Biochemist: The target is a winged helix-turn-helix domain-containing protein from Paenibacillus macerans.
Target sequence: MKNDLPCALSHSEILLLTRLTENLGHIVRYNELLSVLFTEISVSDLQVYISRLRKKIEENPRKPKYLISIKGIGYMLMANRK
Starting binder sequence: MSEEEELAELARAFFAELEEAIRSKEKSPEMKERLREAYRKLREVLKGDPGLAKIYEIVQGPRVAEILSQ

A model of the two together, with the target as the first chain:
Amino acid sequence: MKNDLPCALSHSEILLLTRLTENLGHIVRYNELLSVLFTEISVSDLQVYISRLRKKIEENPRKPKYLISIKGIGYMLMANRK
Amino acid sequence: MSEEEELAELARAFFAELEEAIRSKEKSPEMKERLREAYRKLREVLKGDPGLAKIYEIVQGPRVAEILSQ
């Protein structure tokens, strides 16, 4: 039931997702993801943006299929796996 | 080659063409066609995963369209 309207994503969310799509199937480290944002933020702040992204792109944000956490390392955008 | 591996390979090929197109001073017809074809191949495989297809349309579609319009 998620709508993929461009105006539904914030600027920061678009920047993060753009970098993730550029690296489909590969881990993007925390510091690389933070570098695409125009403000200095922490890994904990990044988690908030990731949570918001999941609510917009995942069918079930608590069990993500596309936007995967690699604990202690970064995030990865993946194809939907069965 | 698995479908997942094929998709990742197509995504890398698309990104390589997109980066070259963004950096080039001239947007030649040949370069535009390579970009268009790379994106077409990627989108064809993405049809099997509608959620991922939508993600790419949102973030990559406008970039391709901008290049092709030049």
Every structure and every effect on binding discussed here is computed from predicted structures; none has been measured. Trial 1 makes one substitution in the starting design, in the loop before the binder's helix 3: Asp49→Ser. What does it do?

Structural biologist: It is predicted to weaken binding, so the starting design remains the best design so far. Asp49 hydrogen-bonds to the target's Tyr66 and to the backbone of its Asn80, and lies against both residues. Ser49 still reaches the backbone of Asn80, and that of Arg81, but loses Tyr66. Glu3 gains a salt bridge with the target's Arg81, yet this doesn't make up the difference. A likely reason is that serine is smaller and uncharged, so it replaces only part of what aspartate does.

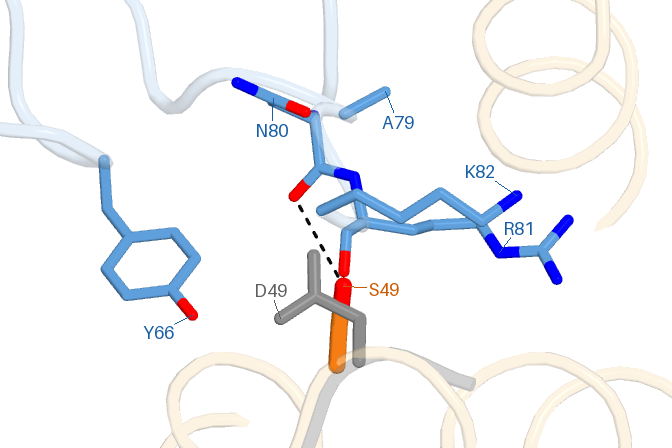
Close-up of Asp49→Ser with the target's Tyr66, Ala79, Asn80, Arg81 and Lys82; the old side chain is gray, the new one orange and the target's residues blue. In every panel, a dashed line is a polar contact in that particular model; only those that persist from model to model count as bonds in the text.

Biochemist: Trial 2 returns to the starting design and changes four helix 3 residues together: Leu52→Ala, Tyr56→Phe, Ile58→Glu and Arg63→Ala. How does the set fare?

Structural biologist: Computed binding goes down sharply, and the set is dropped. In the starting design, Leu52 sits among the target's Leu24, Tyr66, Leu77 and Ala79. Tyr56 touches Thr21 and hydrogen-bonds to its backbone, Ile58 rests on Leu9, and Arg63 forms a salt bridge with Glu22. The model gives no reliable placement for the variant, so there are no new contacts to compare. The set removes greasy bulk, a hydroxyl and a positive charge, any of which could matter, but the trial can't say which loss counts most.

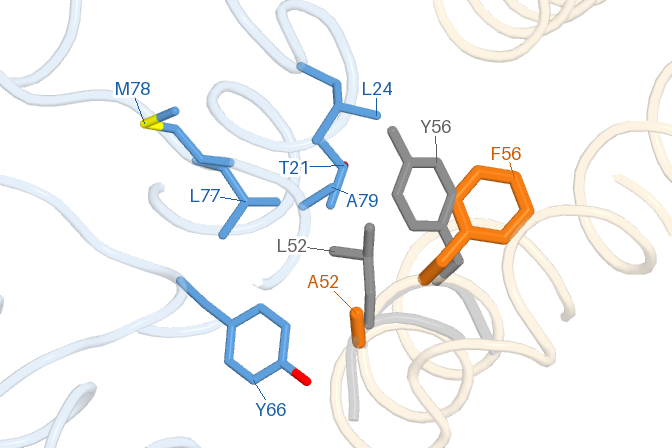
Close-up of Leu52→Ala and Tyr56→Phe, laid onto the earlier design's pose, with the target's Thr21, Leu24, Tyr66, Leu77, Met78 and Ala79.

Biochemist: Trial 3 changes one of those positions alone, again in the starting design: Tyr56→Arg. What is the result?

Structural biologist: The variant scores far below the starting design, which stays in place. The tyrosine's contact with the target's Thr21, and its hydrogen bond to that residue's backbone, have no dependable counterpart in the new model. Arginine is long and polar enough to hydrogen-bond, but it brings a positive charge and no aromatic ring. That probably suits this spot poorly.

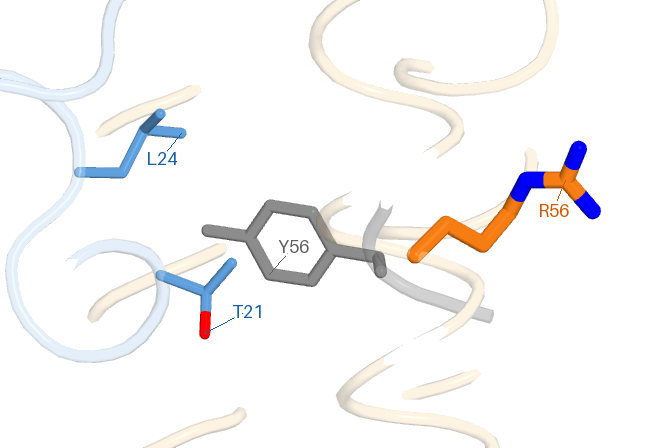
Close-up of Tyr56→Arg, laid onto the earlier design's pose, with the target's Thr21 and Leu24.

Biochemist: Trial 4 puts the other long, positively charged residue there, still in the starting design: Tyr56→Lys. Does it behave differently?

Structural biologist: No, the modelled interaction again gets much weaker, and the substitution is not kept. Lysine, too, leaves the complex without a trustworthy arrangement at the target's Thr21. With both charged replacements falling so far, the inference is that a flexible, charged chain can't stand in for the tyrosine.

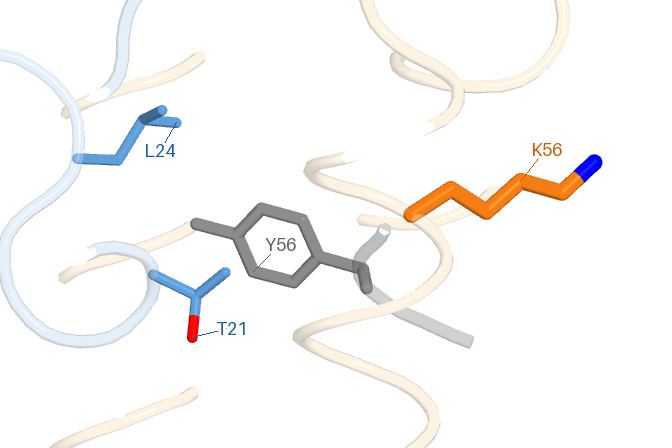
Close-up of Tyr56→Lys, laid onto the earlier design's pose, with the target's Thr21 and Leu24.

Biochemist: Trial 5 moves to helix 1 of the starting design, with Phe15→Tyr. What changes?

Structural biologist: Very little: predicted binding is about level, and the starting design is retained. Phe15 lies against the target's Glu22, and Tyr15 does the same. Elsewhere, Lys54 picks up a contact with the target's Leu5. The two side chains share an aromatic ring of similar size, which probably explains the near tie; the added hydroxyl earns no visible new bond.

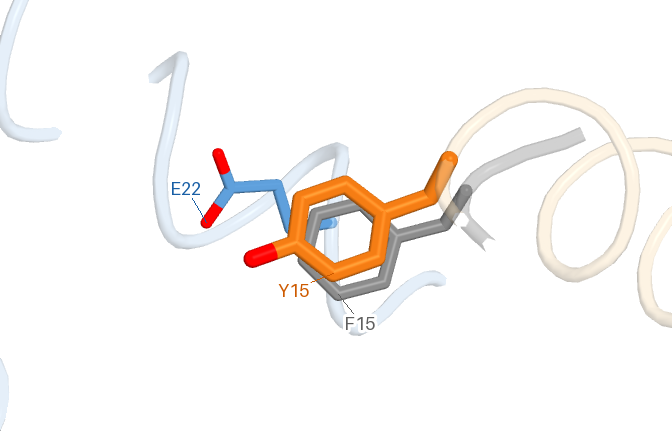
Close-up of Phe15→Tyr with the target's Glu22.

Biochemist: Trial 6 goes back to position 56 of the starting design, this time with a neutral polar residue: Tyr56→Gln. How does it do?

Structural biologist: Binding is predicted to weaken by a large margin, so tyrosine stays. Glutamine can hydrogen-bond and carries no charge, yet the model again finds no dependable placement against the target. Charge therefore can't be the whole problem at this position. The missing aromatic ring is a plausible part of it.

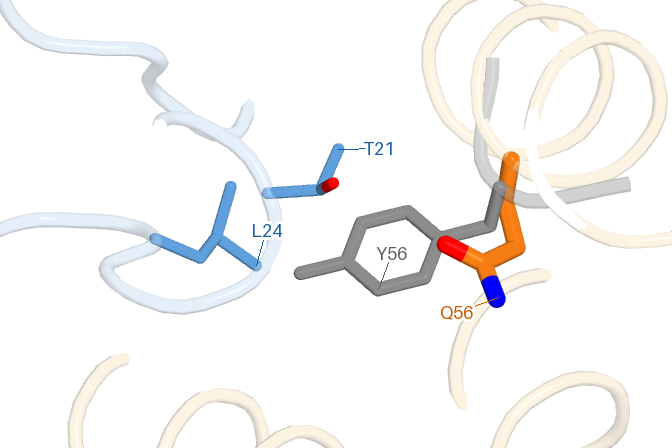
Close-up of Tyr56→Gln with the target's Thr21 and Leu24.

Biochemist: Trial 7 makes four substitutions in the starting design: Phe15→Leu in helix 1, with Lys54→Ile, Ile55→Val and Tyr56→Leu in helix 3. What comes of them?

Structural biologist: Together they score far below the starting design, and none is carried forward. Ile55 normally nestles among the target's Leu17, Ile57, Tyr66 and Leu77, while Phe15 meets Glu22 and Tyr56 meets Thr21. Lys54 has only slight contact, with the target's Lys2 and Asp4. The variant's placement is too uncertain to read contacts from. Loss of both aromatic rings may contribute, but four simultaneous changes leave the blame unassigned.

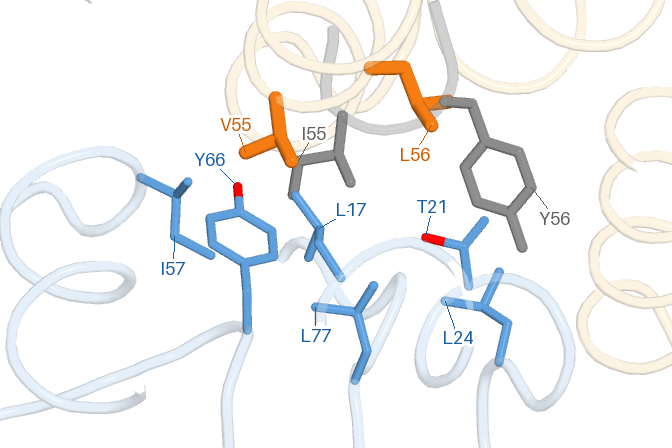
Close-up of Ile55→Val and Tyr56→Leu with the target's Leu17, Thr21, Leu24, Ile57, Tyr66 and Leu77.

Biochemist: Trial 8 is a single change near the start of helix 1 in the starting design: Glu4→Phe. Where does that lead?

Structural biologist: The modelled interaction gets stronger, and the Phe4 version becomes the best design so far. Glu4 makes only marginal contact with the target's Arg81. Phe4 instead lies across Leu24, Gly25, Met78 and Ala79. The likely gain is hydrophobic surface, since a large, greasy ring now covers a mostly nonpolar patch of the target.

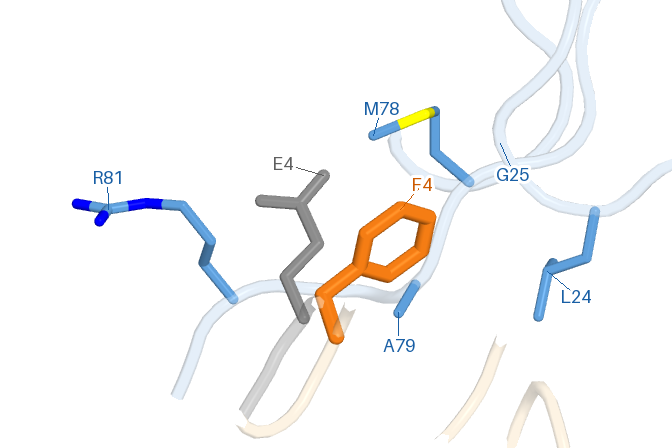
Close-up of Glu4→Phe with the target's Leu24, Gly25, Met78, Ala79 and Arg81.

Biochemist: Trial 9 keeps Phe4 and tests Tyr56→Val. What does this smaller, nonpolar residue do?

Structural biologist: Computed binding goes down, and valine is not adopted. The drop is clear, though described as less severe than those for arginine, lysine and glutamine. Val56 only grazes the target's Thr21 and has no hydrogen bond to its backbone. Valine is probably too small to fill the tyrosine's place, and its side chain has no polar group to restore the bond.

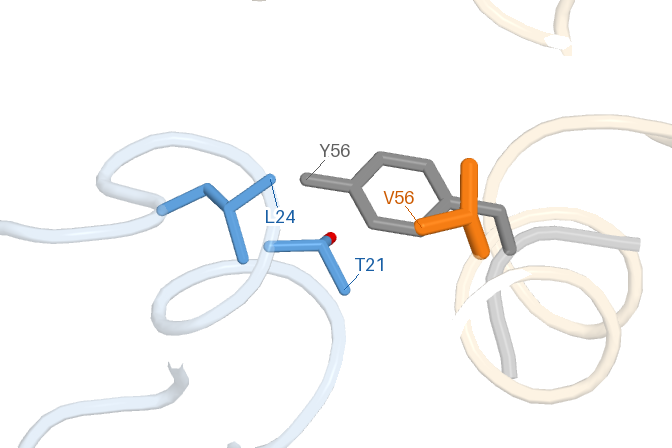
Close-up of Tyr56→Val with the target's Thr21 and Leu24.

Biochemist: Trial 10 also builds on the Phe4 design, with Leu7→Phe in helix 1. Does the added bulk matter?

Structural biologist: It does: the variant falls far below the best design so far, which is unchanged. The contacts don't explain this. Leu7 touches the target's Leu24, and Phe7 keeps that contact while adding one with Ala79. A larger ring might fit badly in ways a contact list doesn't capture, but that is only a guess.

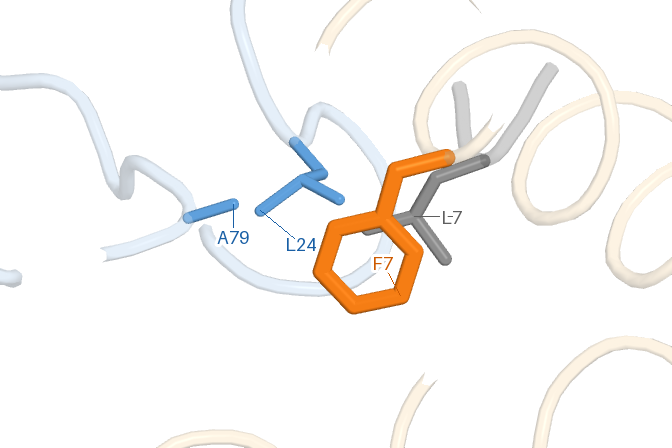
Close-up of Leu7→Phe with the target's Leu24 and Ala79.

Biochemist: Trial 11 makes a subtle swap in helix 3 of the Phe4 design: Ile55→Leu. The two side chains have the same atoms, differently branched. Is the model sensitive to that?

Structural biologist: Yes, it predicts weaker binding, and isoleucine remains. Ile55 reaches the target's Leu17, Ile57, Tyr66 and Leu77; Leu55 holds on to Leu17 and Ile57 but loses the other two. Since size and greasiness are nearly identical, the side chain's shape is the probable cause.

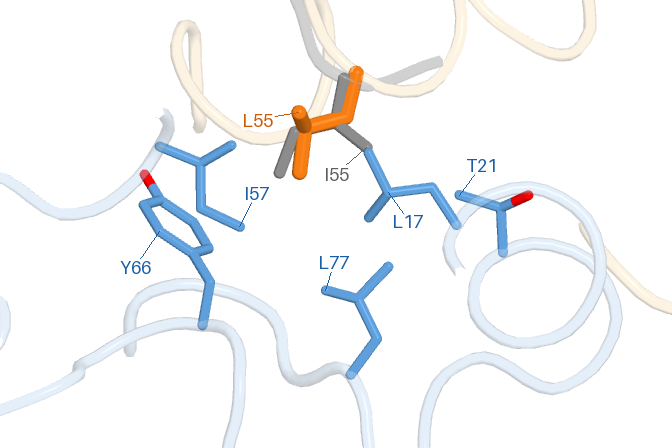
Close-up of Ile55→Leu with the target's Leu17, Thr21, Ile57, Tyr66 and Leu77.

Biochemist: Trial 12 applies four substitutions to the Phe4 design: Leu7→Lys in helix 1, and Ile55→Val, Gln60→Tyr and Arg63→Ile in helix 3. What is the combined effect?

Structural biologist: A steep predicted loss, so all four are left behind. Before the change, Leu7 meets the target's Leu24, Ile55 sits in its greasy pocket, Gln60 hydrogen-bonds to Thr21, and Arg63 pairs with Glu22. The model can't place the variant with any assurance. Putting a charge where leucine was and removing one opposite Glu22 both look unfavorable, but their separate costs are unknown.

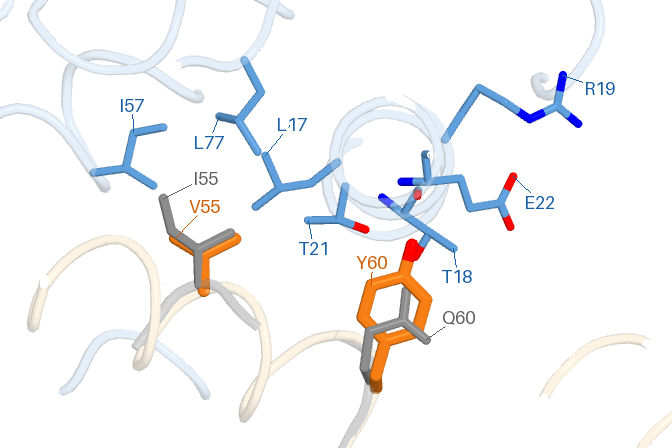
Close-up of Ile55→Val and Gln60→Tyr, laid onto the earlier design's pose, with the target's Leu17, Thr18, Arg19, Thr21, Glu22, Ile57 and Leu77.

Biochemist: Trial 13 enlarges a small helix 1 residue in the Phe4 design: Ala8→Leu. What follows?

Structural biologist: The variant scores above its parent, so Leu8 joins Phe4 in the best design so far. Ala8 has only a glancing contact with the target's Leu24, whereas Leu8 sits firmly against it. Phe4 gives up its contact with Gly25 in exchange. More hydrophobic surface against a hydrophobic residue is the likely benefit.

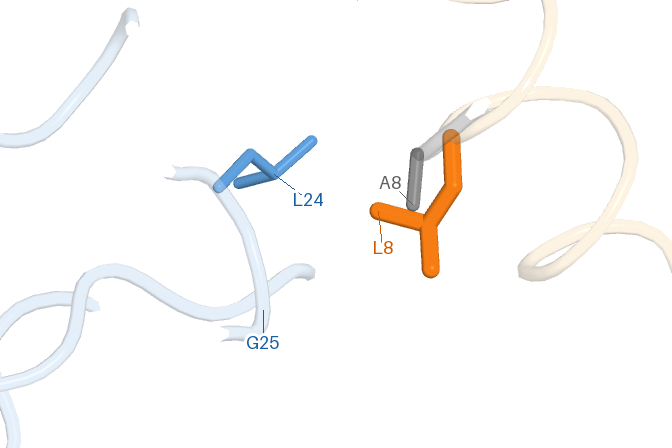
Close-up of Ala8→Leu with the target's Leu24 and Gly25.

Biochemist: Trial 14 starts from the design with Phe4 and Leu8 and reverses a charge in helix 3: Arg63→Glu. How does that turn out?

Structural biologist: Predicted binding drops heavily, and Arg63 stays. The arginine forms a salt bridge with the target's Glu22. Glutamate would bring a second negative charge to the same place, and the model offers no reliable arrangement for it. Repulsion between like charges is the natural inference.

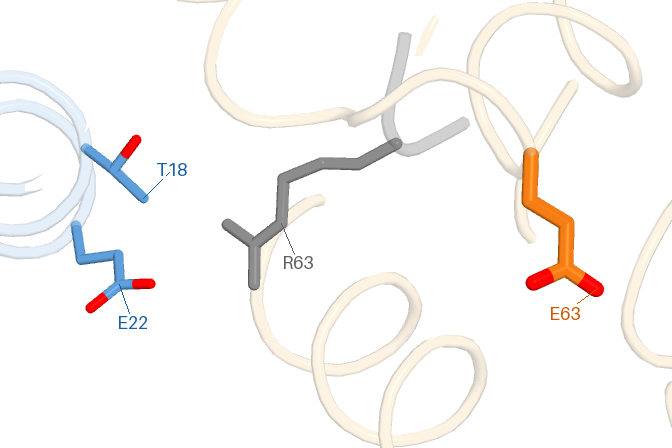
Close-up of Arg63→Glu, laid onto the earlier design's pose, with the target's Thr18 and Glu22.

Biochemist: Trial 15 changes four residues of the Phe4, Leu8 design: Phe4→Asp, Leu7→Ile and Phe15→Trp in helix 1, with Ile58→Phe in helix 3. What does the set do?

Structural biologist: As a group, they are predicted to strengthen binding, and all four are carried forward with Leu8. Asp4 gives up Phe4's contacts with the target's Met78 and Ala79 but hydrogen-bonds to the backbone of Arg81. Ile7 trades Leu24 for Ala79 and Arg81. Trp15 keeps Glu22 and loses Thr21, while Phe58 keeps Leu9 and adds Leu5. Nearby, the backbone of Glu3 hydrogen-bonds to Arg81, Ala11 touches Leu24, and Asp49 also reaches Arg81. Negative charge near the positive Arg81 may help, but no single substitution can be credited.

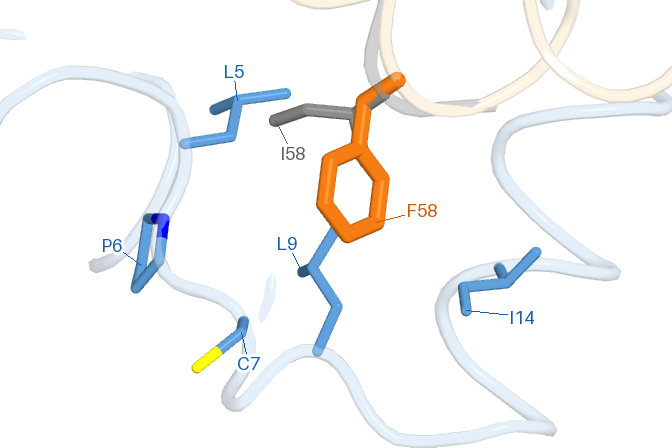
Close-up of Ile58→Phe with the target's Leu5, Pro6, Cys7, Leu9 and Ile14.

Biochemist: Trial 16 tests another ring in this new best design: Tyr56→His. Is a smaller, polar aromatic enough?

Structural biologist: No, computed binding falls a long way, and tyrosine is kept. Here Tyr56 touches the target's Thr21 and Leu24 and hydrogen-bonds to the backbone of Thr21. His56 barely meets either residue and lacks the bond. Glu3's backbone bond to Arg81 and Asp49's contact with Asn80 also disappear, though Asp4 now touches Arg81. Histidine's smaller ring probably doesn't reach as well.

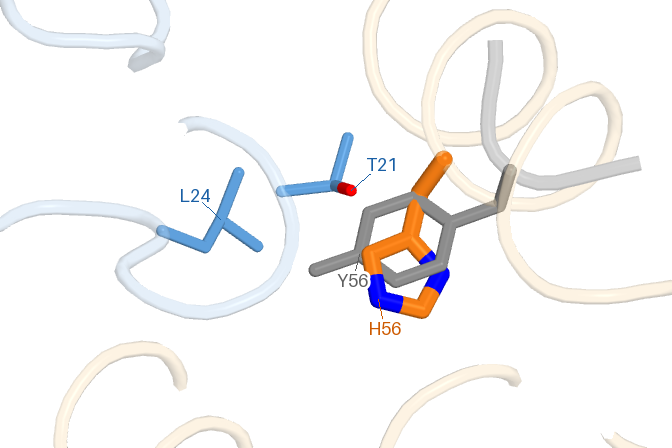
Close-up of Tyr56→His with the target's Thr21 and Leu24.

Biochemist: Trial 17 makes four changes to the same best design: Trp15→His in helix 1, Val45→Leu in helix 2, and Tyr56→Ile and Phe58→His in helix 3. What is the outcome?

Structural biologist: The set scores far below its parent and is set aside. Ile56 still touches the target's Thr21 but loses Leu24 and the backbone hydrogen bond. His15 contacts Thr21 as well as Glu22, and His58 keeps Leu5 and Leu9. Val45's slight contact with Arg81 vanishes with Leu45. Ile55 gains Tyr66, while Gln60 loses its hydrogen bond to Thr21 and Glu3 its backbone bond to Arg81. The lost polar contacts may explain part of the fall, but the trial doesn't separate the four changes.

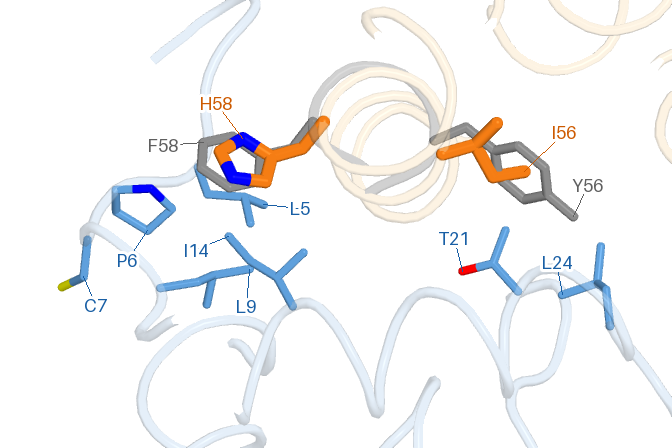
Close-up of Phe58→His and Tyr56→Ile with the target's Leu5, Pro6, Cys7, Leu9, Ile14, Thr21 and Leu24.

Biochemist: Trial 18 shortens an acidic side chain at the start of helix 1, again in the best design so far: Glu3→Asp. Does length matter here?

Structural biologist: Hardly, by this prediction: binding comes out about even, and Glu3 is retained. Asp3 keeps the salt bridge and the contact with the target's Arg81, losing only the hydrogen bond made by the binder's own backbone. The preserved negative charge is the probable reason for so small a change.

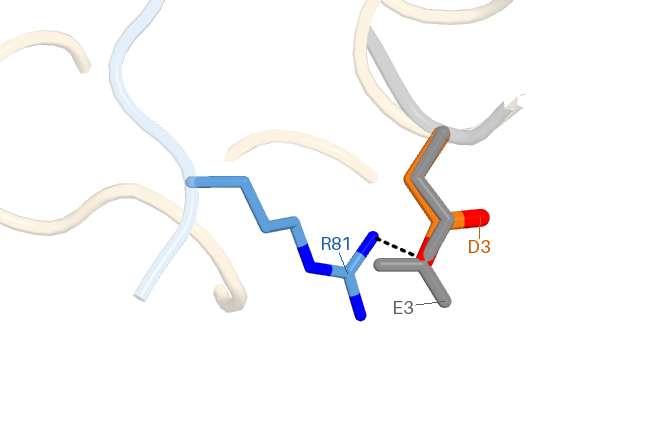
Close-up of Glu3→Asp with the target's Arg81.

Biochemist: Which design finishes as the overall best, and what does it carry?

Structural biologist: It is the design from trial 15. Relative to the start, it has Glu4→Asp, Leu7→Ile, Ala8→Leu, Phe15→Trp and Ile58→Phe, and its predicted binding is far stronger.
Final binder sequence: MSEDEEILELARAFWAELEEAIRSKEKSPEMKERLREAYRKLREVLKGDPGLAKIYEFVQGPRVAEILSQ

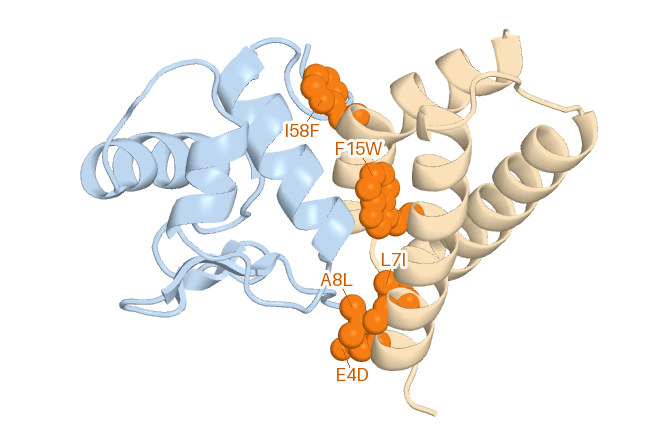
The whole final complex, with the target in pale blue, the binder in pale orange and the side chains that differ from the start as orange spheres.

Biochemist: What, then, does this target want from a binder?

Structural biologist: The predictions favor a helix 3 that combines greasy contacts with a few exact polar ones. Position 56 is the most thoroughly tested, and tyrosine beats every single replacement: arginine, lysine, glutamine, valine and histidine. Phenylalanine, leucine and isoleucine appear there only in losing sets, so their own effects remain open. Position 55 favors isoleucine over leucine, against the target's Leu17, Ile57 and Leu77. Leu52 fills a neighboring greasy site, though its loss was never tested alone.

Biochemist: And the charges?

Structural biologist: Position 63 favors a positive side chain facing the target's Glu22; a negative one there is best avoided. Asp49 is preferred to serine beside Tyr66 and Asn80. Near Arg81, an acidic residue at position 3 works at either length. Position 4 is less settled: phenylalanine improves on glutamate, and aspartate then appears within a set that improves further.

Biochemist: What about the rest of helix 1 and position 58?

Structural biologist: Leucine at position 8 is favored over alanine, against the target's Leu24. Position 7 disfavors phenylalanine, for reasons the contacts don't show, while isoleucine there belongs to a winning set. At position 15, phenylalanine and tyrosine are interchangeable. Tryptophan there and phenylalanine at 58 also come from that set, so they are promising rather than proven, even within the predictions.